# Designing a minibinder against UspA

The surface this binder covers on universal stress protein UspA, from Photobacterium, has two main parts: a helix bearing both nonpolar and charged side chains, and a largely hydrophobic strand near the C terminus. The 68-residue binder lays its helix against the former and pairs its first strand with the latter.

Target sequence: MFSKIMVPVDLRHEEQLTKSLDVVAKLAKVYGSKVVFVGVSLAAPTEISRNPEEYKAKLALFTQEQSDLHNIDAESHPIFSVDPTADLNKKLLDAIDEIGADLILMATHIPNVSDYIFANHGNYISDHADISVFLVRG

Starting binder: SEKELKEVKDMLKKLADEFAKGGLGDIDLPMYIKEGSNQFDVEIKVDKDDPKDPKITKFEVKPFVPKQ

Predicted structure:
Amino acid sequence: MFSKIMVPVDLRHEEQLTKSLDVVAKLAKVYGSKVVFVGVSLAAPTEISRNPEEYKAKLALFTQEQSDLHNIDAESHPIFSVDPTADLNKKLLDAIDEIGADLILMATHIPNVSDYIFANHGNYISDHADISVFLVRG
Amino acid sequence: SEKELKEVKDMLKKLADEFAKGGLGDIDLPMYIKEGSNQFDVEIKVDKDDPKDPKITKFEVKPFVPKQ
């Protein structure tokens, strides 16, 4: 069934993703799934990271924390984006193939957060992905 | 198809049961699900007002109806 679940995460807003993270953890428990957290490393320095290597380390730490918290088999998959408004859809679809995921699960927006990096990408991913798509709303 | 709807409902029932067993307090899960060629609007609510008797108070799986 769901053997590998791809979960896009925005490390700037991880505490606002608790509902989505609970959903994926419970699905992984039911089906024995591996979880792959996909994070976006930006070209410019941010509060999360100053460079791609630091971003990779932060995503790995987040992944280990989720693995420990939920007792799940999780790994990280950083991707690099120069302009997320232009390239993020394609990079997410490419990551599905690179990971070999059979489910993508993502939150579609975060209340009162205007800079959620995956905002407004859910419809495109649902229309173009060849695998199962779960969009968690609200 | 009815078979695909039943498979999605069976999966979602297992998910709802897991939320009823544990996790944070009351849960409201509005979701969109694409499975194969089918699309669904889903809502699951779990009420944990009594921690010893958590209840699934809503379990709705409908074919997705595009807005016009």
């Amino acid at each position: 069934m769901f053997s590998k679940i791809m979960v896009p995460v925005d490390l700037r807003h991880e505490e606002q993703l608790t509902k989505s993270l609970d959903v994926v953890a419970k699905l992984a428990k039911v089906y024995g799934s591996k979880v792959v957290f996909v994070g976006v490393s930006l070209a410019a320095p941010t509060e999360i990271s100053r460079n791609p290597e630091e971003y990779k380390a932060k995503l790995a730490l987040f992944t280990q924390e989720q693995s420990d918290l939920h007792n799940i088999d999780a790994e990280s998959h950083p991707i690099f984006s120069v302009d997320p408004t232009a390239d993020l859809n394609k990079k997410l679809l490419d990551a599905i193939d690179e990971i070999g995921a059979d489910l993508i699960l993502m939150a579609t927006h975060i209340p009162n957060v205007s800079d959620y990096i995956f905002a407004n990408h859910g419809n495109y991913i649902s229309d173009h992905a060849d695998i199962s798509v779960f969009l968690v709303r609200g | 198809s009815e078979k695909e709807l039943k498979e999605v409902k069976d999966m979602l029932k297992k998910l709802a049961d897991e939320f009823a067993k544990g996790g944070l307090g009351d849960i409201d899960l509005p979701m969109y699900i694409k499975e194969g060629s089918n699309q669904f609007d889903v809502e699951i609510k779990v009420d944990k007002d009594d921690p010893k008797d958590p209840k699934i108070t809503k379990f709705e799986v409908k074919p997705f109806v595009p807005k016009q």

All structures and outcomes here are computed predictions rather than measurements. Each step edits the reference, meaning the best design so far. Binder residues go by position, while names such as F134 always belong to the target.

## The paired strands

Q: Step 1 changes L to M at position 29 and Y to I at 32. Is a gain in affinity predicted?

A: No, predicted affinity falls. Leucine rests against K19 and V23, whereas methionine only grazes V23. Isoleucine keeps the backbone pairing with L135 but gives up tyrosine's hydrogen bond to S126. Either loss could matter.

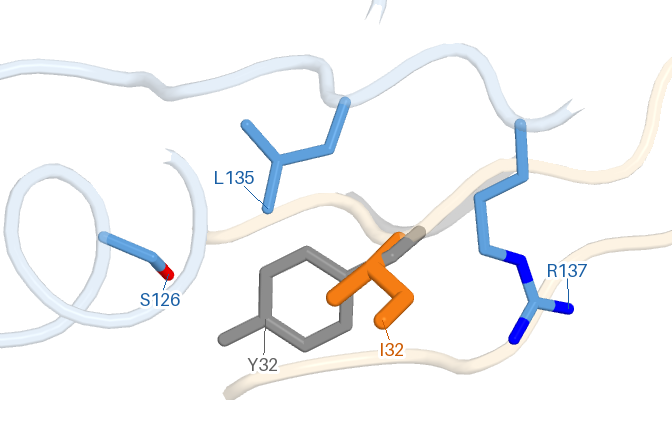
Y to I at position 32 near S126, L135 and R137, with the old side chain gray, the new orange and target residues blue. These views use one predicted model apiece and draw its polar contacts as dashes; the description keeps to bonds found in a majority of the models.

Q: True or false: step 2, E to K at position 7 and Y to I at 32, loosens predicted binding.

A: False; it is modelled as tighter and becomes the reference. Lysine brushes M1, and isoleucine again loses the S126 bond. This suggests that position 29 caused the earlier setback, although the new lysine could be compensating here.

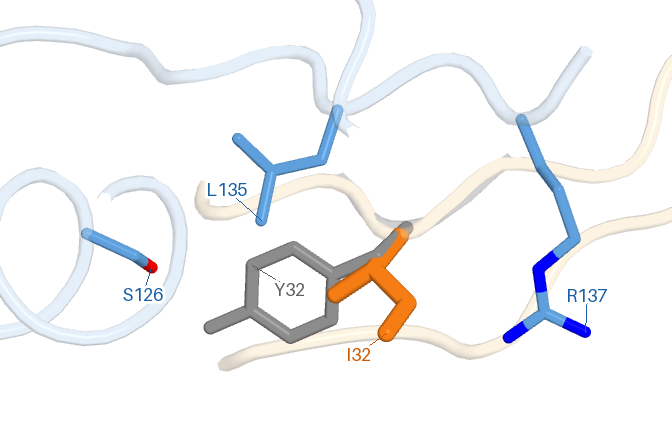
Y to I at position 32, beside S126, L135 and R137.

Q: With M to S at position 31 and E to M at 35, would you expect a stronger or weaker binder from step 3?

A: Stronger, by prediction, and both edits carry forward. Position 31 moves from V136 to F134, while 35 trades a hydrogen bond to S132 for nonpolar contact with F2. The binder's helix also gains contacts with F2 and F134, perhaps because the small serine leaves room.

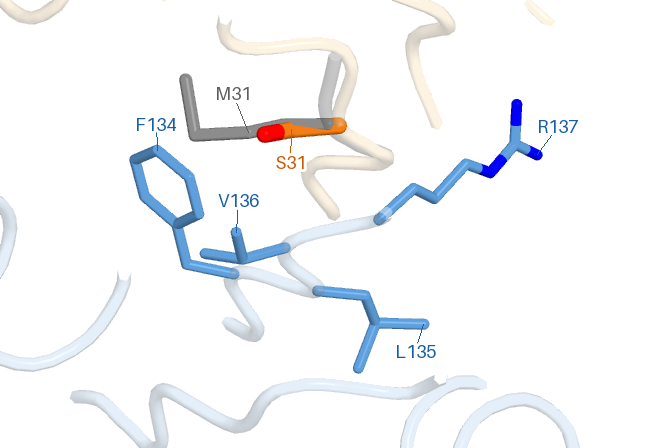
M to S at position 31, with F134 and V136.

## The helix face and the strand edge

Q: Step 4 changes M to F at position 11, E to R at 18, P to I at 30 and I to Y at 32. How would you describe its impact on binding?

A: Strongly negative, as computed. The binder shifts: position 11 leaves L27, 18 loses its salt bridge to K29, and 30 loses its backbone bond to R137. Arginine plausibly suits the positive K29 poorly, but no edit is isolated.

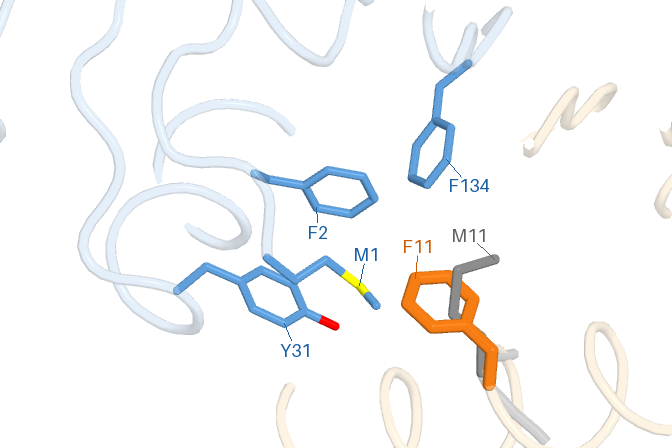
M to F at position 11 near F2, Y31 and F134, with the old binder laid onto the new pose.

Q: Step 5 changes S to E at position 1, I to K at 32, Q to E at 39 and D to N at 50. Should it count as a gain in binding?

A: No, a large loss is predicted. Despite a hydrogen bond to N123, lysine puts positive charge beside R137. Glutamate at 39 puts negative charge beside D127, which glutamine bonds to. Repulsion is a likely cause, since positions 1 and 50 make no lasting target contact.

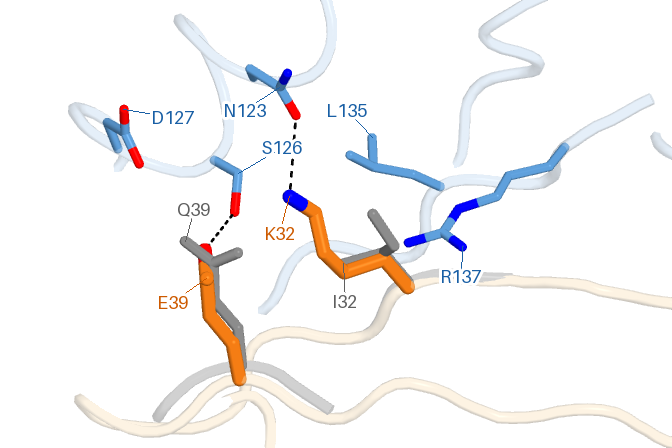
I to K at position 32 and Q to E at 39, with N123, D127 and R137.

Q: Does step 6, P to I at position 30 and M to L at 35, gain affinity?

A: No, predicted affinity drops sharply. In the reference, these positions touch R137 and F2 respectively. The variant cannot be placed reliably, so its contacts offer no explanation.

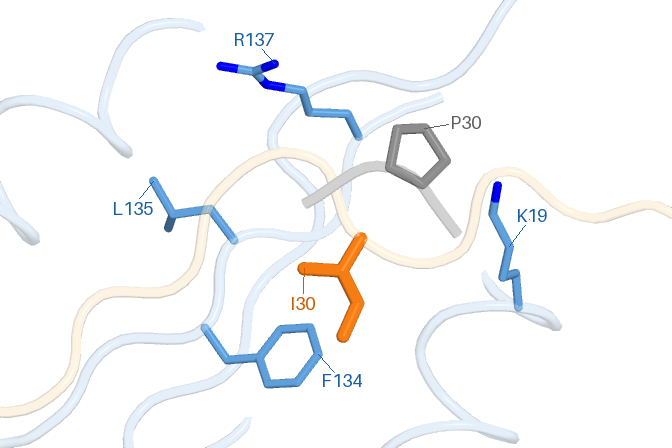
P to I at position 30 near L135 and R137, with the variant laid onto the earlier pose.

Q: True or false: step 7, F to R at position 19 and I to V at 32, is expected to bind less tightly than the reference.

A: True, far less tightly in the prediction, and its placement is uncertain. The reference's phenylalanine lies against D22, V23 and K26, and its isoleucine against L135 and R137. Charged arginine and shorter valine may fill those spaces poorly.

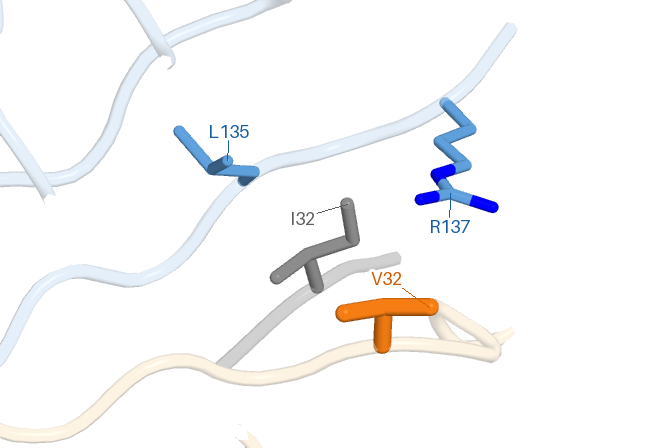
I to V at position 32, beside L135 and R137.

## The rim and the central strand

Q: Step 8 changes E to N at position 2, L to P at 24, D to Q at 28 and F to Y at 64. Would you call the result stronger or weaker?

A: Stronger, as modelled, so all four edits join the reference. Positions 2 and 24 stay off the target, 28 keeps its backbone bond to K19, and tyrosine just reaches N123. These small differences do not explain the gain.

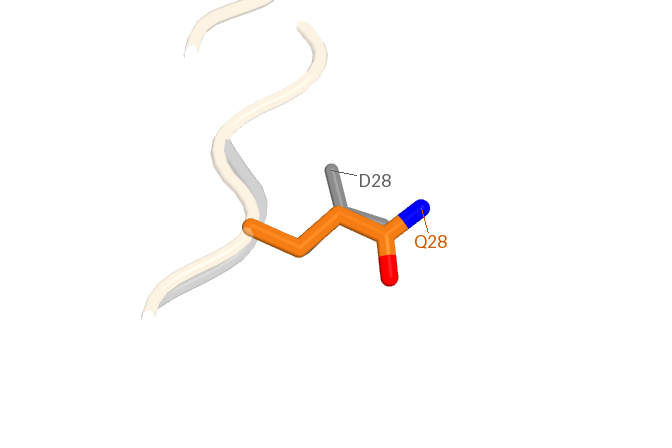
D to Q at position 28, with no target residue near enough to draw.

Q: What impact on binding do you expect from step 9: L to Y at position 29, I to M at 33 and K to I at 34?

A: A very negative one is predicted. Tyrosine adds a bond to D22 and methionine reaches F2, but isoleucine cannot reproduce lysine's hydrogen bonds to the backbone of S126 and A129. The binder's helix also loses contacts with V23, L27 and F134, possibly through crowding.

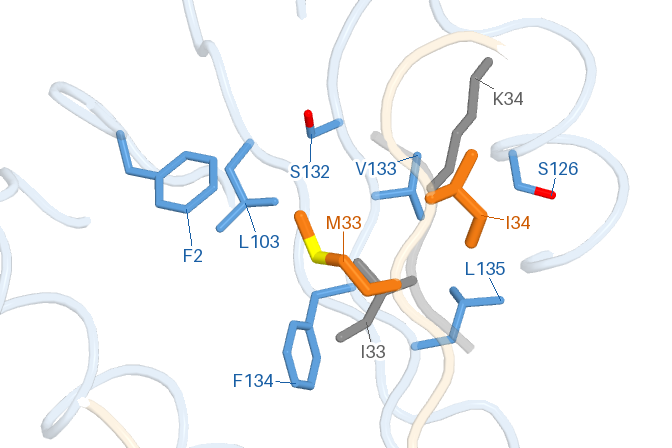
K to I at position 34 and I to M at 33, with F2, S126 and F134.

Q: Should step 10, P to N at position 30 and I to Y at 32, be considered a gain-of-binding variant?

A: No, predicted binding is about the same, and the reference stays. Asparagine adds a hydrogen bond to R137. Tyrosine meets S126 while positions 34 and 39 each lose a contact with it, so gains and losses may cancel.

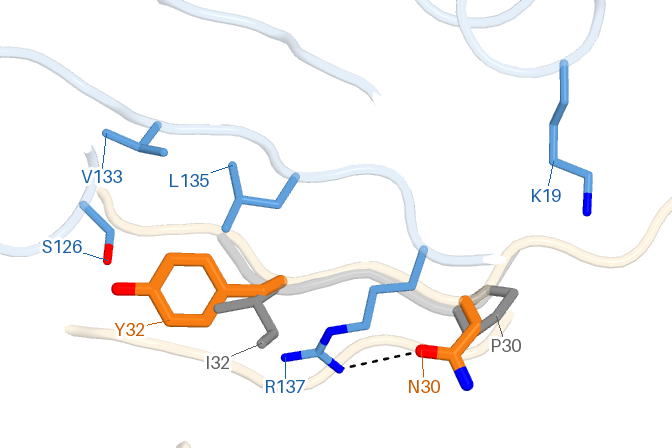
I to Y at position 32 and P to N at 30, with S126, L135 and R137.

## The hydrophobic patch and its borders

Q: Step 11 changes N to E at position 2, M to F at 11, E to Q at 18 and I to Y at 32. Does modelled affinity improve?

A: No, it is predicted to decline. Phenylalanine keeps methionine's partners and position 2 still has none, but neutral glutamine loses the K29 salt bridge. Tyrosine bonds to S126 while position 39 releases S126 and D127. The polar losses may be responsible.

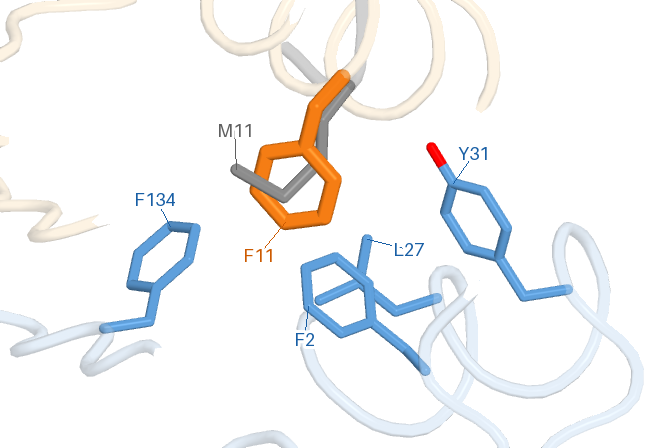
M to F at position 11, among F2, L27, Y31 and F134.

Q: True or false: step 12, P to E at position 30 and I to W at 33, weakens predicted binding.

A: True, by a wide computed margin. Glutamate preserves the R137 contacts. Tryptophan reaches beyond F134 to F2 and L103, but position 11 loses L27 and F134, and 15 loses V23. The bulky ring may displace the binder's helix.

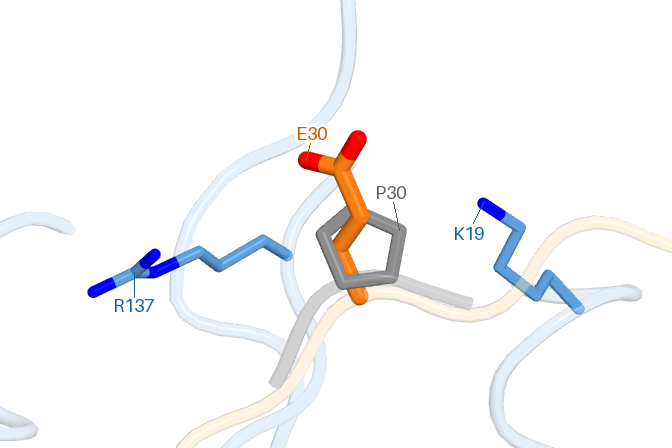
P to E at position 30, with K19 and R137.

Q: Step 13 changes M to E at position 11, L to F at 15, Q to S at 28 and K to Y at 34. Is the expected result a stronger or weaker binder?

A: Much weaker, by prediction. Glutamate abandons F2, L27 and F134, a nonpolar cluster that probably disfavors charge. Position 15 also loses F134, and tyrosine drops lysine's bonds to S126 and A129. Serine keeps the backbone bond to K19.

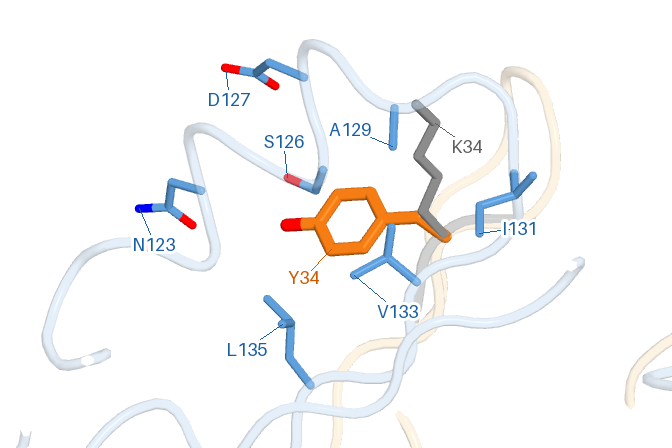
K to Y at position 34, near S126, A129 and V133.

Q: How would you describe the effect on binding of step 14: D to N at position 26, P to N at 30 and V to G at 42?

A: Positive, as computed, and this becomes the reference. Positions 26 and 42 lie off the interface. Asparagine at 30 keeps the backbone bond to R137 without proline's packing, and the leucine at 12 now reaches F134. The contacts give no clear cause.

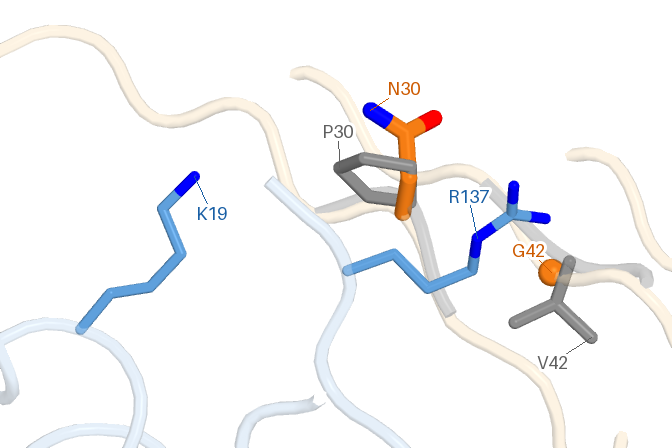
P to N at position 30 and V to G at 42, with K19 and R137.

Q: Should step 15, M to H at position 11 and L to W at 15, count as gaining binding?

A: No, it loses heavily in the prediction. Both new rings hydrogen-bond to Y31, but histidine gives up L27 and F134, and tryptophan gives up V23 and K26. The new bonds apparently cannot repay the lost packing.

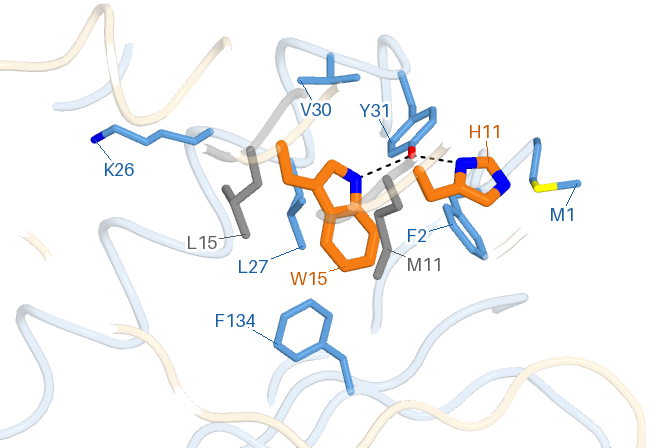
L to W at position 15 and M to H at 11, with L27, Y31 and F134.

Q: Step 16 changes M to L at position 11, F to R at 19, S to W at 31 and Q to Y at 39. Is this a gain in affinity?

A: No, computed affinity is far lower. Positions 11 and 31 keep their partners. Arginine forms a salt bridge with D22 but leaves V23, and tyrosine trades D127 for S126. Together with step 7, this hints that position 19 needs a nonpolar side chain.

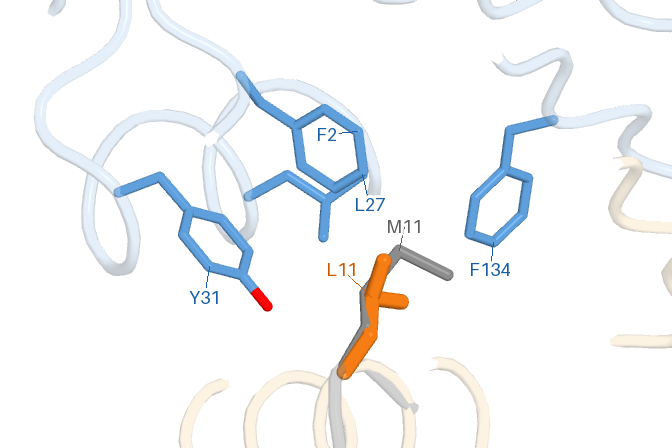
M to L at position 11, among F2, L27, Y31 and F134.

Q: True or false: step 17, with M to F at position 11, I to Y at 32, K to R at 34 and P to K at 66, loosens predicted binding.

A: True, it is modelled as less tight. Phenylalanine keeps the same neighbors, tyrosine bonds to S126, arginine adds a bond to the backbone of I131, and position 66 stays clear. Position 15 loses K26, but the contacts hardly account for the decline.

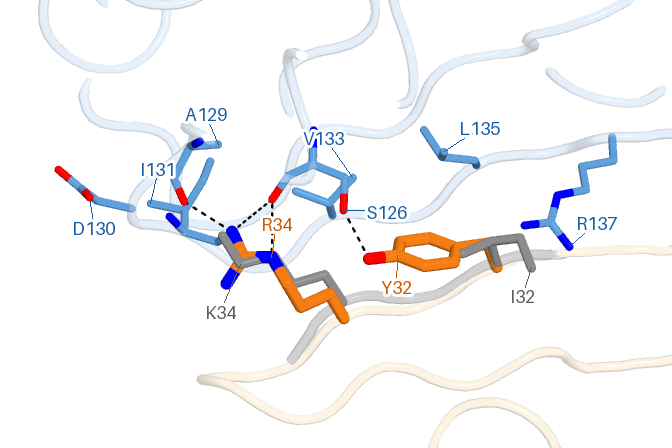
K to R at position 34 and I to Y at 32, with S126, A129 and I131.

## The whole interface

The best design comes from step 14 and also carries the edits of steps 2, 3 and 8. It is predicted to bind far better than the start, with a confidently modelled interface.

Final binder: SNKELKKVKDMLKKLADEFAKGGPGNIQLNSIIKMGSNQFDGEIKVDKDDPKDPKITKFEVKPYVPKQ

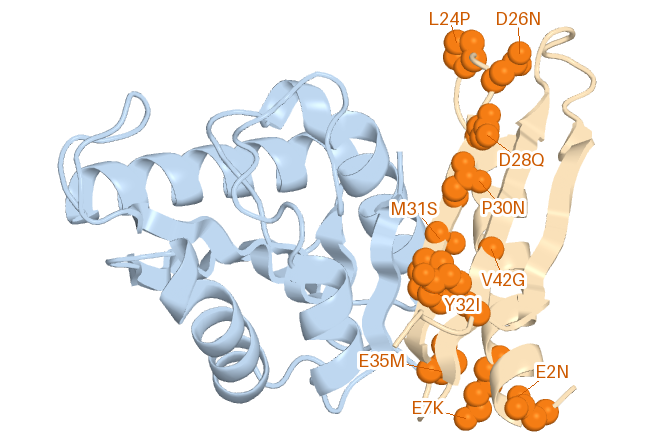
The final complex, with the target pale blue, the binder pale orange and side chains that differ from the start as orange spheres.

Because edits always come in groups, the preferences at single positions are inferences. On the binder's helix, the predictions favor methionine at 11 and leucine at 15 against L27 and F134, phenylalanine at 19 over V23, and glutamate at 18 opposite K29.

Along the strand, they favor backbone pairing from positions 30, 32 and 34 to R137, L135 and V133. The preferred side chains are medium-sized and aliphatic at 29 and 33, proline or asparagine at 30, small at 31 and uncharged at 32. Lysine at 34 reaches the backbone of S126 and A129, while neutral glutamine at 39 bonds to D127.

The predictions disfavor like charges beside R137 or D127, charge within the hydrophobic patch, and bulky replacements that add contacts at the expense of the helix's packing.